An arginine projects from a helix of the target, a YciI family protein from Streptomycetaceae, one turn away from a phenylalanine. The binder that covers this pair is a nanobody.

Target sequence: MVPYMVLMYADPAATEAMTAEERAEVFRGNDRLHEDLAGTGEMLNGAGLPLPRDATAIRLRRDGTTTADGPLTGATEQLTASYLVDCATPERALEIAGRV

Starting nanobody: QVQLQESGGGLVQPGGSLRLSCAASGSTFKINIMGWYRQAPGKQRELVAAITRGGSTEYADSVKGRFTISRDNAKNTVYLQMNSLKPEDTAVYYCTAEELSIMKQYWGQGTQVTVSS

This is the structural model for those sequences.
């Protein structure tokens, strides 16, 4: 058993700007990936995260802990989901990651 | 898991109006986009209207000017005001909700709208 974690990053503003048809294509691709991994037993877990603006950043500093609304970084692409997959080889894990 | 409850369908004469409502529950995330699709007998399901949390809308050409989509973000509820209804609008209308962080779309059970003399 060799578990791999696949981390997905996306730009939420770009995703929201897509048309309904453009998003439907992404939904179909995502559904197909989940079906394939369930069929092979490779999917151990998957989790979506809230939108980055709904995140809370907590930072430890010398003068105490600070808390701020919003994502940890100001980067355009933000972490949106994670998958935990059980693969026989690193090559298979990379193949799955390329489809995400 | 998001669950969607539609209401407001029914039978109406041509030229009449209906207002559909759909409330979402069970969401772990903010629902980015809510919308309506419809499917008439023998036809493929088609977009009717969609709306973002910010109020931006998309409509099918066949309903522009007659249908208005709106939403109440606090209630996670979407509405479709359907005016000047035609027999061609007869279909099962499905509410949708989209959690874009995980690229998931959820569907209601559908509500029948019938426009007939």
């Amino acid at each position: 058993m060799v578990p791999y974690m696949v981390l997905m990053y996306a730009d939420p503003a770009a995703t929201e700007a897509m048309t309904a048809e453009e998003r439907a294509e992404v939904f179909r691709g995502n559904d197909r990936l989940h079906e394939d991994l369930a069929g092979t037993g490779e999917m151990l877990n998957g989790a979506g995260l809230p939108l980055p603006r709904d995140a809370t950043a907590i930072r430890l500093r010398r003068d105490g802990t600070t808390t701020a609304d919003g994502p940890l970084t100001g980067a355009t692409e933000q972490l949106t989901a994670s998958y935990l997959v059980d693969c026989a080889t690193p090559e298979r894990a990379l193949e799955i990651a390329g489809r995400v | 898991q998001v669950q969607l409850q539609e209401s407001g369908g029914g039978l109406v004469q041509p030229g009449g109006s209906l207002r559909l409502s759909c409330a979402a529950s069970g969401s772990t995330f903010k629902i980015n986009i809510m919308g309506w699709y419809r499917q008439a007998p023998g036809k493929q399901r088609e977009l009717v209207a969609a709306i973002t949390r910010g109020g931006s809308t998309e409509y099918a050409d066949s309903v522009k000017g007659r249908f208005t989509i709106s939403r109440d973000n606090a209630k996670n509820t979407v509405y479709l005001q359907m005016n000047s209804l035609k027999p061609e609008d007869t279909a099962v209308y499905y509410c949708t909700a989209e959690e874009l962080s995980i690229m998931k779309q959820y569907w209601g059970q559908g509500t029948q709208v019938t426009v007939s003399s």

Every structure here is predicted, and every binding outcome is computed from those structures rather than measured. Residues are numbered sequentially along each chain, not by an antibody scheme.

At the start, the binder's CDR3 residue Glu98 forms a salt bridge with that arginine, Arg23, and rests against the phenylalanine, Phe27. CDR1 reaches target Gly48, Leu49, Pro50 and Asp54, while CDR2 meets Thr19 and Ala20.

## Variant 1

Is F29W+L100M predicted to enhance affinity, reduce it or leave it unchanged?

Predicted affinity is about unchanged, so the starting design remains the running best. In CDR1, Trp29 keeps target Pro50 but loses Gly48 and Leu49. In CDR3, Met100 retains leucine's contacts except target Glu16. Binder Lys30 also loses its salt bridge to target Asp54.

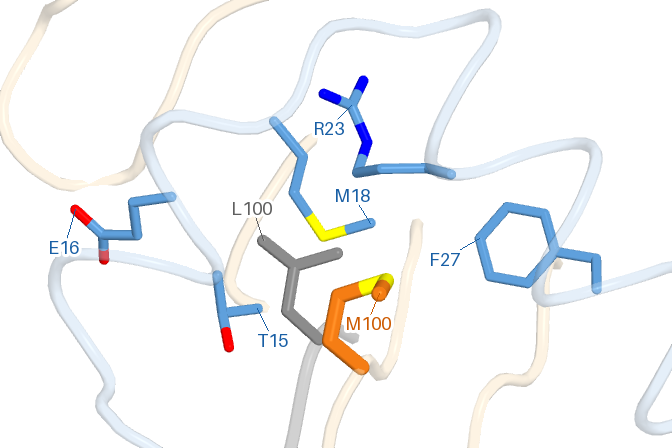
L100M is shown with the old side chain gray, the new one orange, and target Thr15, Glu16, Met18, Arg23 and Phe27 blue. In every panel, a dashed line is a polar contact in that particular model; the description keeps to bonds found in a majority of the models.

## Variant 2

Where does F29Y+N32M stand against the running best in predicted binding?

It stands roughly level and is not kept. Tyr29, like tryptophan, holds only target Pro50. Nearby in CDR1, Met32 settles against target Leu51, which asparagine only grazes. The gains and losses may offset each other.

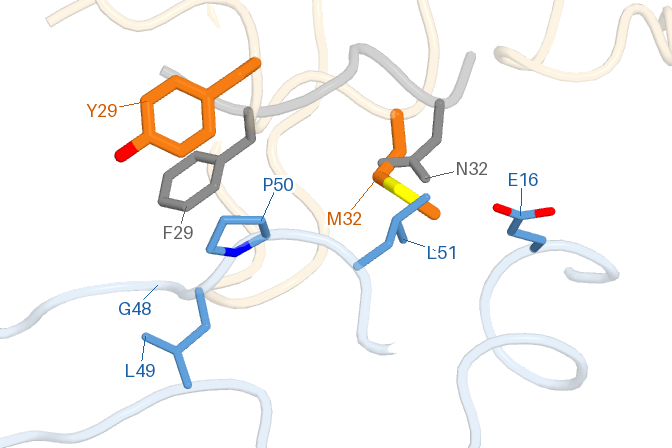
F29Y+N32M is shown with target Glu16 and Gly48 through Leu51.

## Variant 3

Is I33V+M103F expected to harm binding?

No, it is predicted to be about neutral, and the running best stays. Beforehand, CDR1's Ile33 touches target Arg23, and CDR3's Met103 touches Thr15, Val26 and Phe27. The variant cannot be placed reliably, so its contacts offer no explanation.

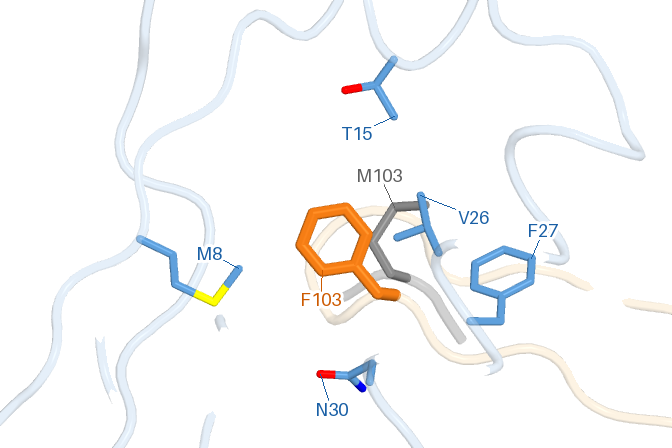
M103F is shown among target Met8, Thr15, Val26, Phe27 and Asn30.

## Variant 4

Does K30T count as enhancing, reducing or neutral for modelled affinity?

It is modelled as roughly neutral and is set aside. This CDR1 position trades its salt bridge with target Asp54 for contact with Leu51, suggesting that the bridge is replaceable.

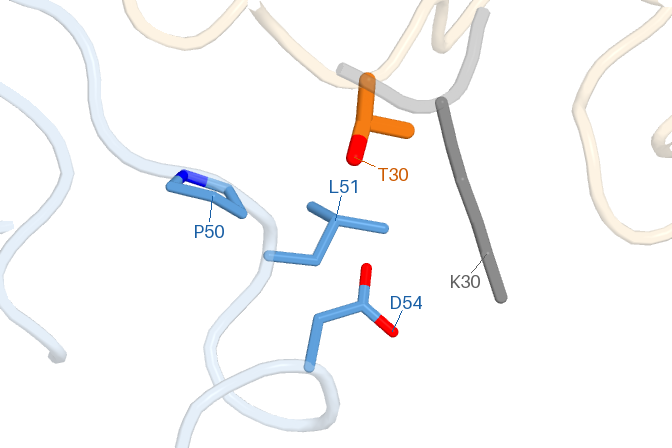
K30T is shown beside target Pro50, Leu51 and Asp54.

## Variant 5

How does I102F+M103F compare with the running best in computed binding?

It comes out ahead, and both CDR3 mutations are carried forward. Ile102 contacts only target Gly48, whereas Phe102 spreads over His34, Gly46, Ala47, Gly48 and Tyr83, and its backbone hydrogen-bonds to Asn30. Phe103 keeps target Val26 and Phe27 and exchanges Thr15 for Asn30.

A strand of glycine and alanine plausibly leaves room for a flat ring. M103F also appears in the neutral Variant 3, which hints at a role for Phe102, but neither mutation is tested alone.

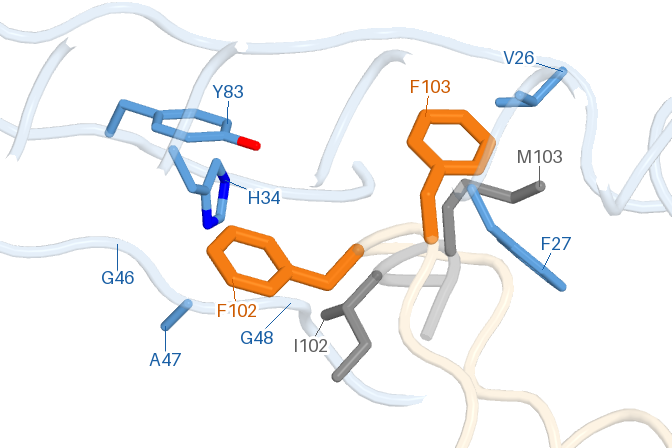
I102F+M103F is shown with target Val26, Phe27, His34, Gly46 through Gly48, and Tyr83.

## Variant 6

Is E98Y predicted to be harmful to binding?

Yes, predicted binding is far worse, and Glu98 stays. Tyrosine cannot reproduce the glutamate's salt bridge to target Arg23. That loss is a likely cause, although the variant has no dependable pose to confirm it.

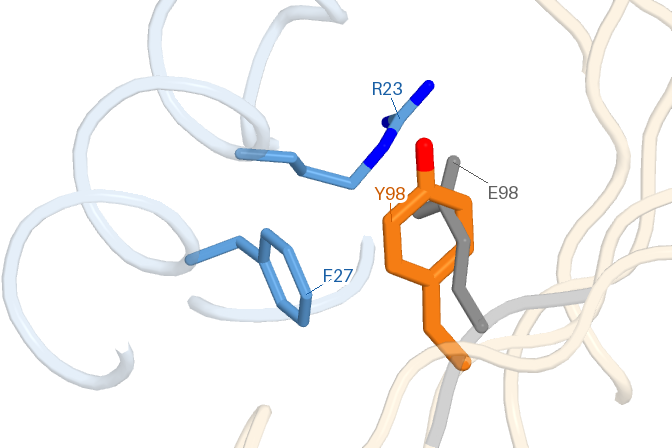
E98Y is shown beside target Arg23 and Phe27.

## Variant 7

Is E99G+F103M expected to raise, lower or preserve affinity?

Expected affinity is about the same, and neither CDR3 mutation is kept. Glu99 only brushes target Gly48, and glycine makes no steady contact. The pose shifts, taking residue 103 from target Val26, Phe27 and Asn30 to His34, Gly46, Ala47, Ala81 and Tyr83. That patch apparently accepts a flexible hydrophobic chain too.

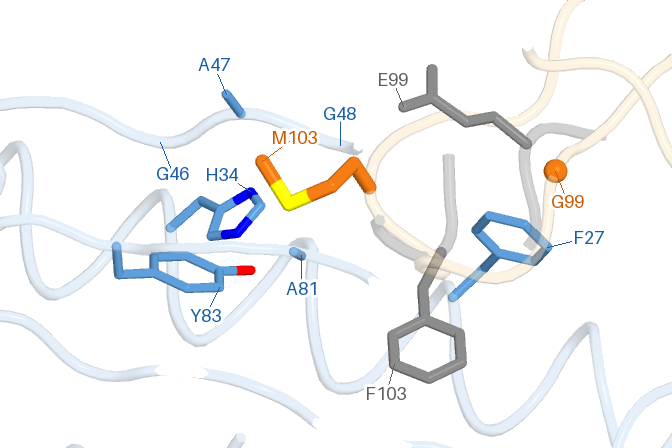
E99G+F103M is shown with target Phe27, His34, Gly46 through Gly48, Ala81 and Tyr83.

## Variant 8

Where does the prediction place N32L relative to the running best?

It places it ahead, making it the new running best. Asn32 scarcely reaches target Glu16 and Leu51, while leucine lies against both and adds Thr15. The pose shifts, and binder Phe29 gains a backbone-to-backbone hydrogen bond with target Leu51. Binder Leu100 leaves target Glu16 and Phe27 for Pro12 and Leu51.

In this arrangement, binder Phe102 faces target Thr15, Met18, Arg23, Val26 and Phe27, and Phe103 takes over the patch around target His34 and Tyr83. The gain may reflect this reseating as well as leucine's own contacts.

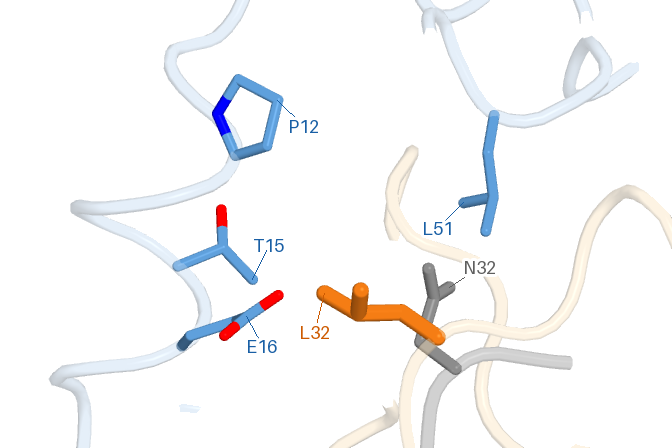
N32L is shown beside target Pro12, Thr15, Glu16 and Leu51.

## Variant 9

Would K104D be expected to hurt binding?

Yes, the predicted loss is large, so Lys104 is retained. Either side chain at this CDR3 position only skims target Phe27, though binder Leu100 loses target Leu51 and Pro52. The direct contacts do not explain the drop; reversing the charge may disturb the loop.

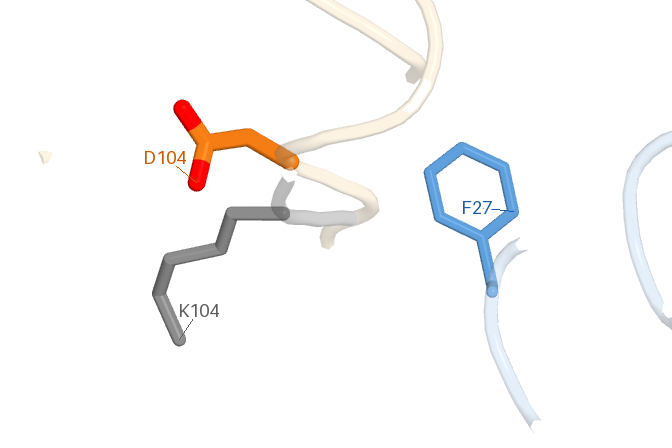
K104D is shown with target Phe27.

## Variant 10

Is L100I+K104I modelled as affinity-enhancing, affinity-reducing or neutral?

It is modelled as strongly affinity-reducing and is discarded. Leu100 nestles among target Pro12, Thr15, Leu51, Pro52 and Thr80, and the variant has no trustworthy pose. Isoleucine's branch near the backbone may fit poorly, or losing Lys104 may again be costly.

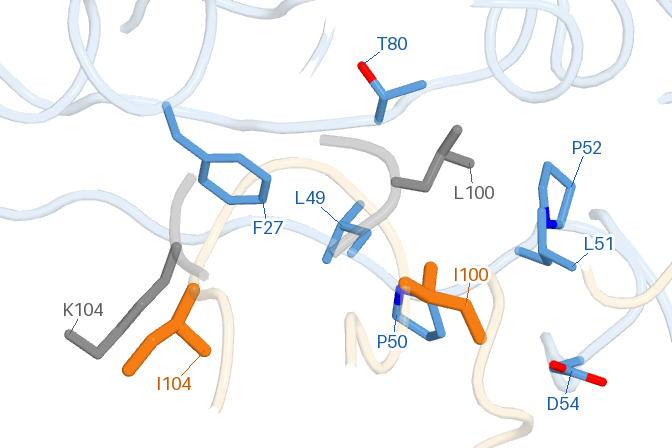
L100I+K104I is shown with target Phe27, Leu49 through Pro52, Asp54 and Thr80.

## Variant 11

In predicted binding, is E58G ahead of, behind or level with the running best?

It falls far behind and is dropped. In CDR2, Glu58 contacts target Thr19 and Ala20 and hydrogen-bonds to the Ala20 backbone. Glycine has no side chain and adds flexibility, so it probably removes an anchor, though the variant's placement is uncertain.

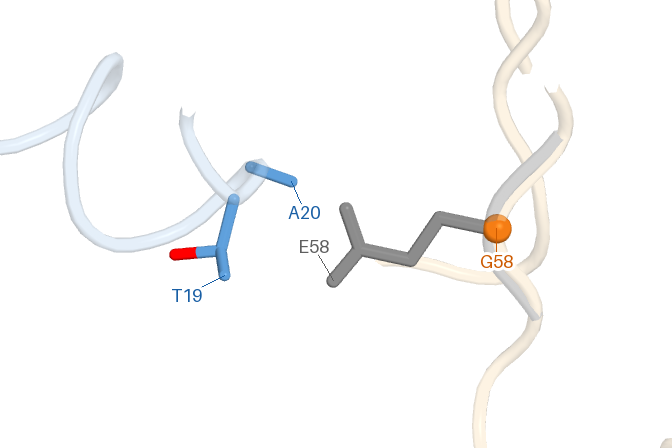
E58G is overlaid on the earlier design's pose beside target Thr19 and Ala20.

## Variant 12

Is I33Q+S101R+F102W predicted to impair binding?

Yes, severely, and the running best stands. Before mutation, Ile33 meets target Arg23, Ser101 meets Thr80, and Phe102 sits among Met18, Val26 and their neighbours. No reliable pose emerges afterwards. The larger CDR3 side chains might crowd the interface, but no single mutation can be blamed.

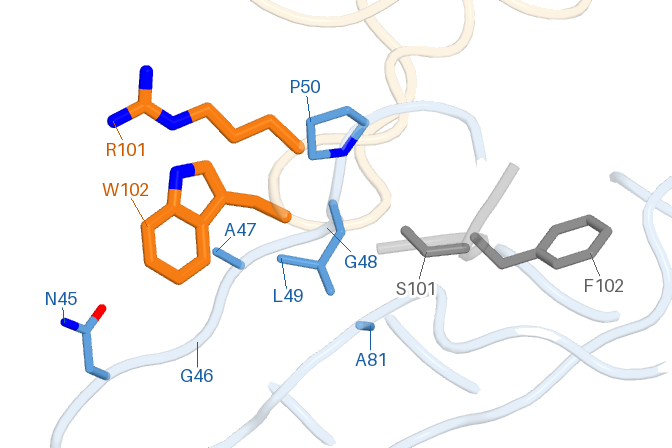
S101R+F102W is overlaid on the earlier design's pose with target Asn45 through Pro50 and Ala81.

## Variant 13

Does T52P+F102I+F103M enhance, reduce or maintain computed affinity?

It greatly reduces computed affinity and is not kept. Thr52 in CDR2 touches target Glu16, and the two phenylalanines cover the helix and strand patches. The new contacts cannot be assigned with confidence. Removing both rings could weaken packing, and proline could distort CDR2.

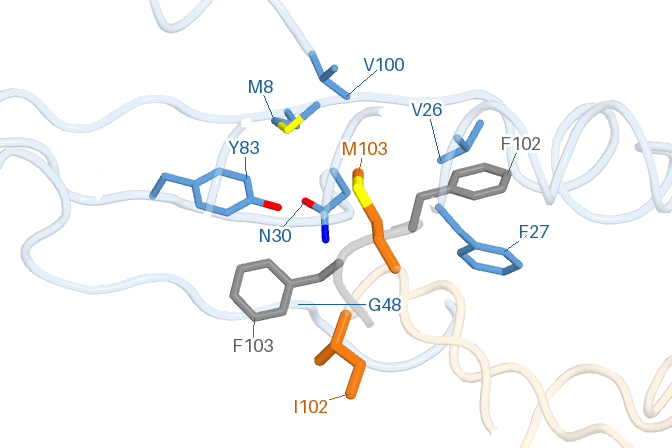
F102I+F103M is shown with target residues including Val26, Phe27, Asn30, Gly48 and Tyr83.

## Variant 14

Where does E98N+L100H rank against the running best in modelled binding?

It ranks far behind and is set aside. Asparagine removes the charge that pairs with target Arg23, echoing E98Y, while histidine brings polarity to the pocket around target Pro12 and Leu51. Either could matter, and the pose is too uncertain to say more.

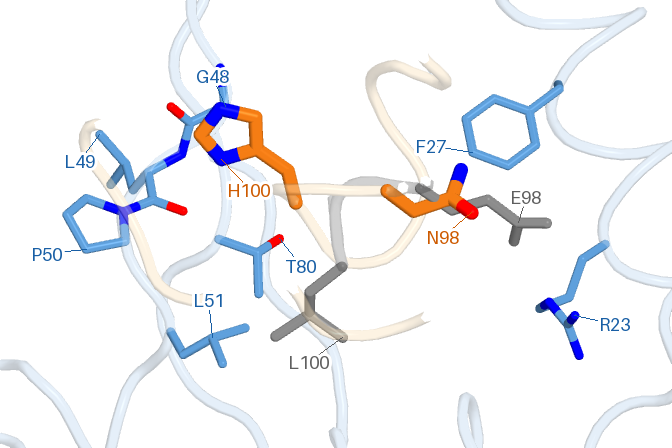
E98N+L100H is overlaid on the earlier design's pose with target Arg23, Phe27, Gly48 through Leu51, and Thr80.

## Variant 15

Is F29S+L100F expected to be harmful to binding?

No, it is predicted to help, and both mutations are carried forward. Phe100 keeps all of leucine's partners and extends to target Ala10 and Asp11. Ser29 preserves the contact with target Pro50 and the backbone bond to Leu51, and adds Asp54. Fuller packing at position 100 is a plausible reason, though the two effects are not separated.

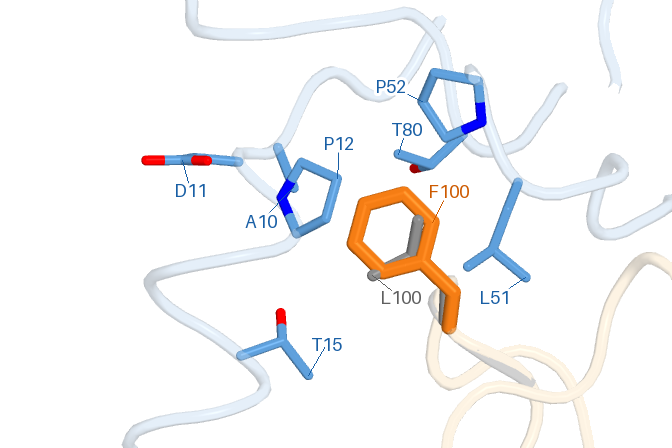
L100F is shown among target Ala10, Asp11, Pro12, Thr15, Leu51, Pro52 and Thr80.

## Variant 16

Is L32N+I33V+T52R predicted to be affinity-enhancing, affinity-reducing or neutral?

It is predicted to enhance affinity and becomes the running best. Thr52 already hydrogen-bonds to target Glu16, but Arg52 forms a salt bridge with it and bonds to the backbones of Glu16 and Met18. The restored Asn32 loses target Thr15, keeps Leu51 and hydrogen-bonds to Glu16. Val33 still touches target Arg23.

Arg52 lies close to that positively charged Arg23, which gains a salt bridge from binder Glu58. Together, the new polar contacts seem to outweigh any repulsion and the loss of binder Ser29's backbone bond.

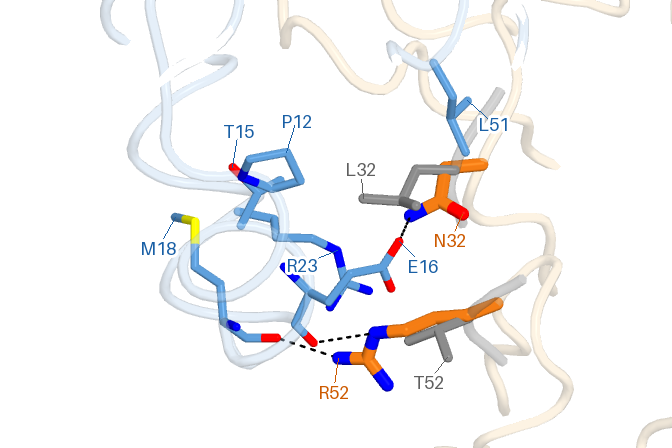
L32N+T52R is shown with target Pro12, Thr15, Glu16, Met18, Arg23 and Leu51.

## What the predictions favor

Variant 16 is the best overall, differing from the start by F29S+I33V+T52R+L100F+I102F+M103F. Its predicted binding is far better than the starting design's, with moderate confidence in the modelled interface.

Final nanobody: QVQLQESGGGLVQPGGSLRLSCAASGSTSKINVMGWYRQAPGKQRELVAAIRRGGSTEYADSVKGRFTISRDNAKNTVYLQMNSLKPEDTAVYYCTAEEFSFFKQYWGQGTQVTVSS

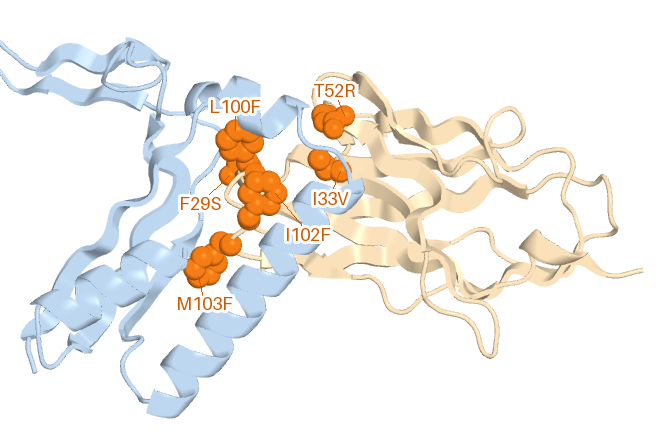
The final complex shows the target in pale blue, the binder in pale orange, and side chains that differ from the start as orange spheres.

The predictions favor an aromatic CDR3. Phe100 fits among target Pro12, Leu51, Pro52 and Thr80, Phe102 lies against Met18, Val26 and Phe27, and Phe103 covers the glycine-rich strand beside His34 and Tyr83. Around these rings they favor complementary charges: binder Glu98 and Glu58 pair with target Arg23, Glu58 also holds the Ala20 backbone, and binder Arg52, supported by Asn32, engages target Glu16.

Binder positions 29, 30 and 32 accept more variety. The predictions argue against replacing Glu58 or Glu98 with uncharged residues, or making Lys104 acidic despite its slight contact. Isoleucine or histidine at 100, bulkier residues at 101 and 102, and removal of both rings at 102 and 103 also fare badly, though each is seen only alongside other mutations.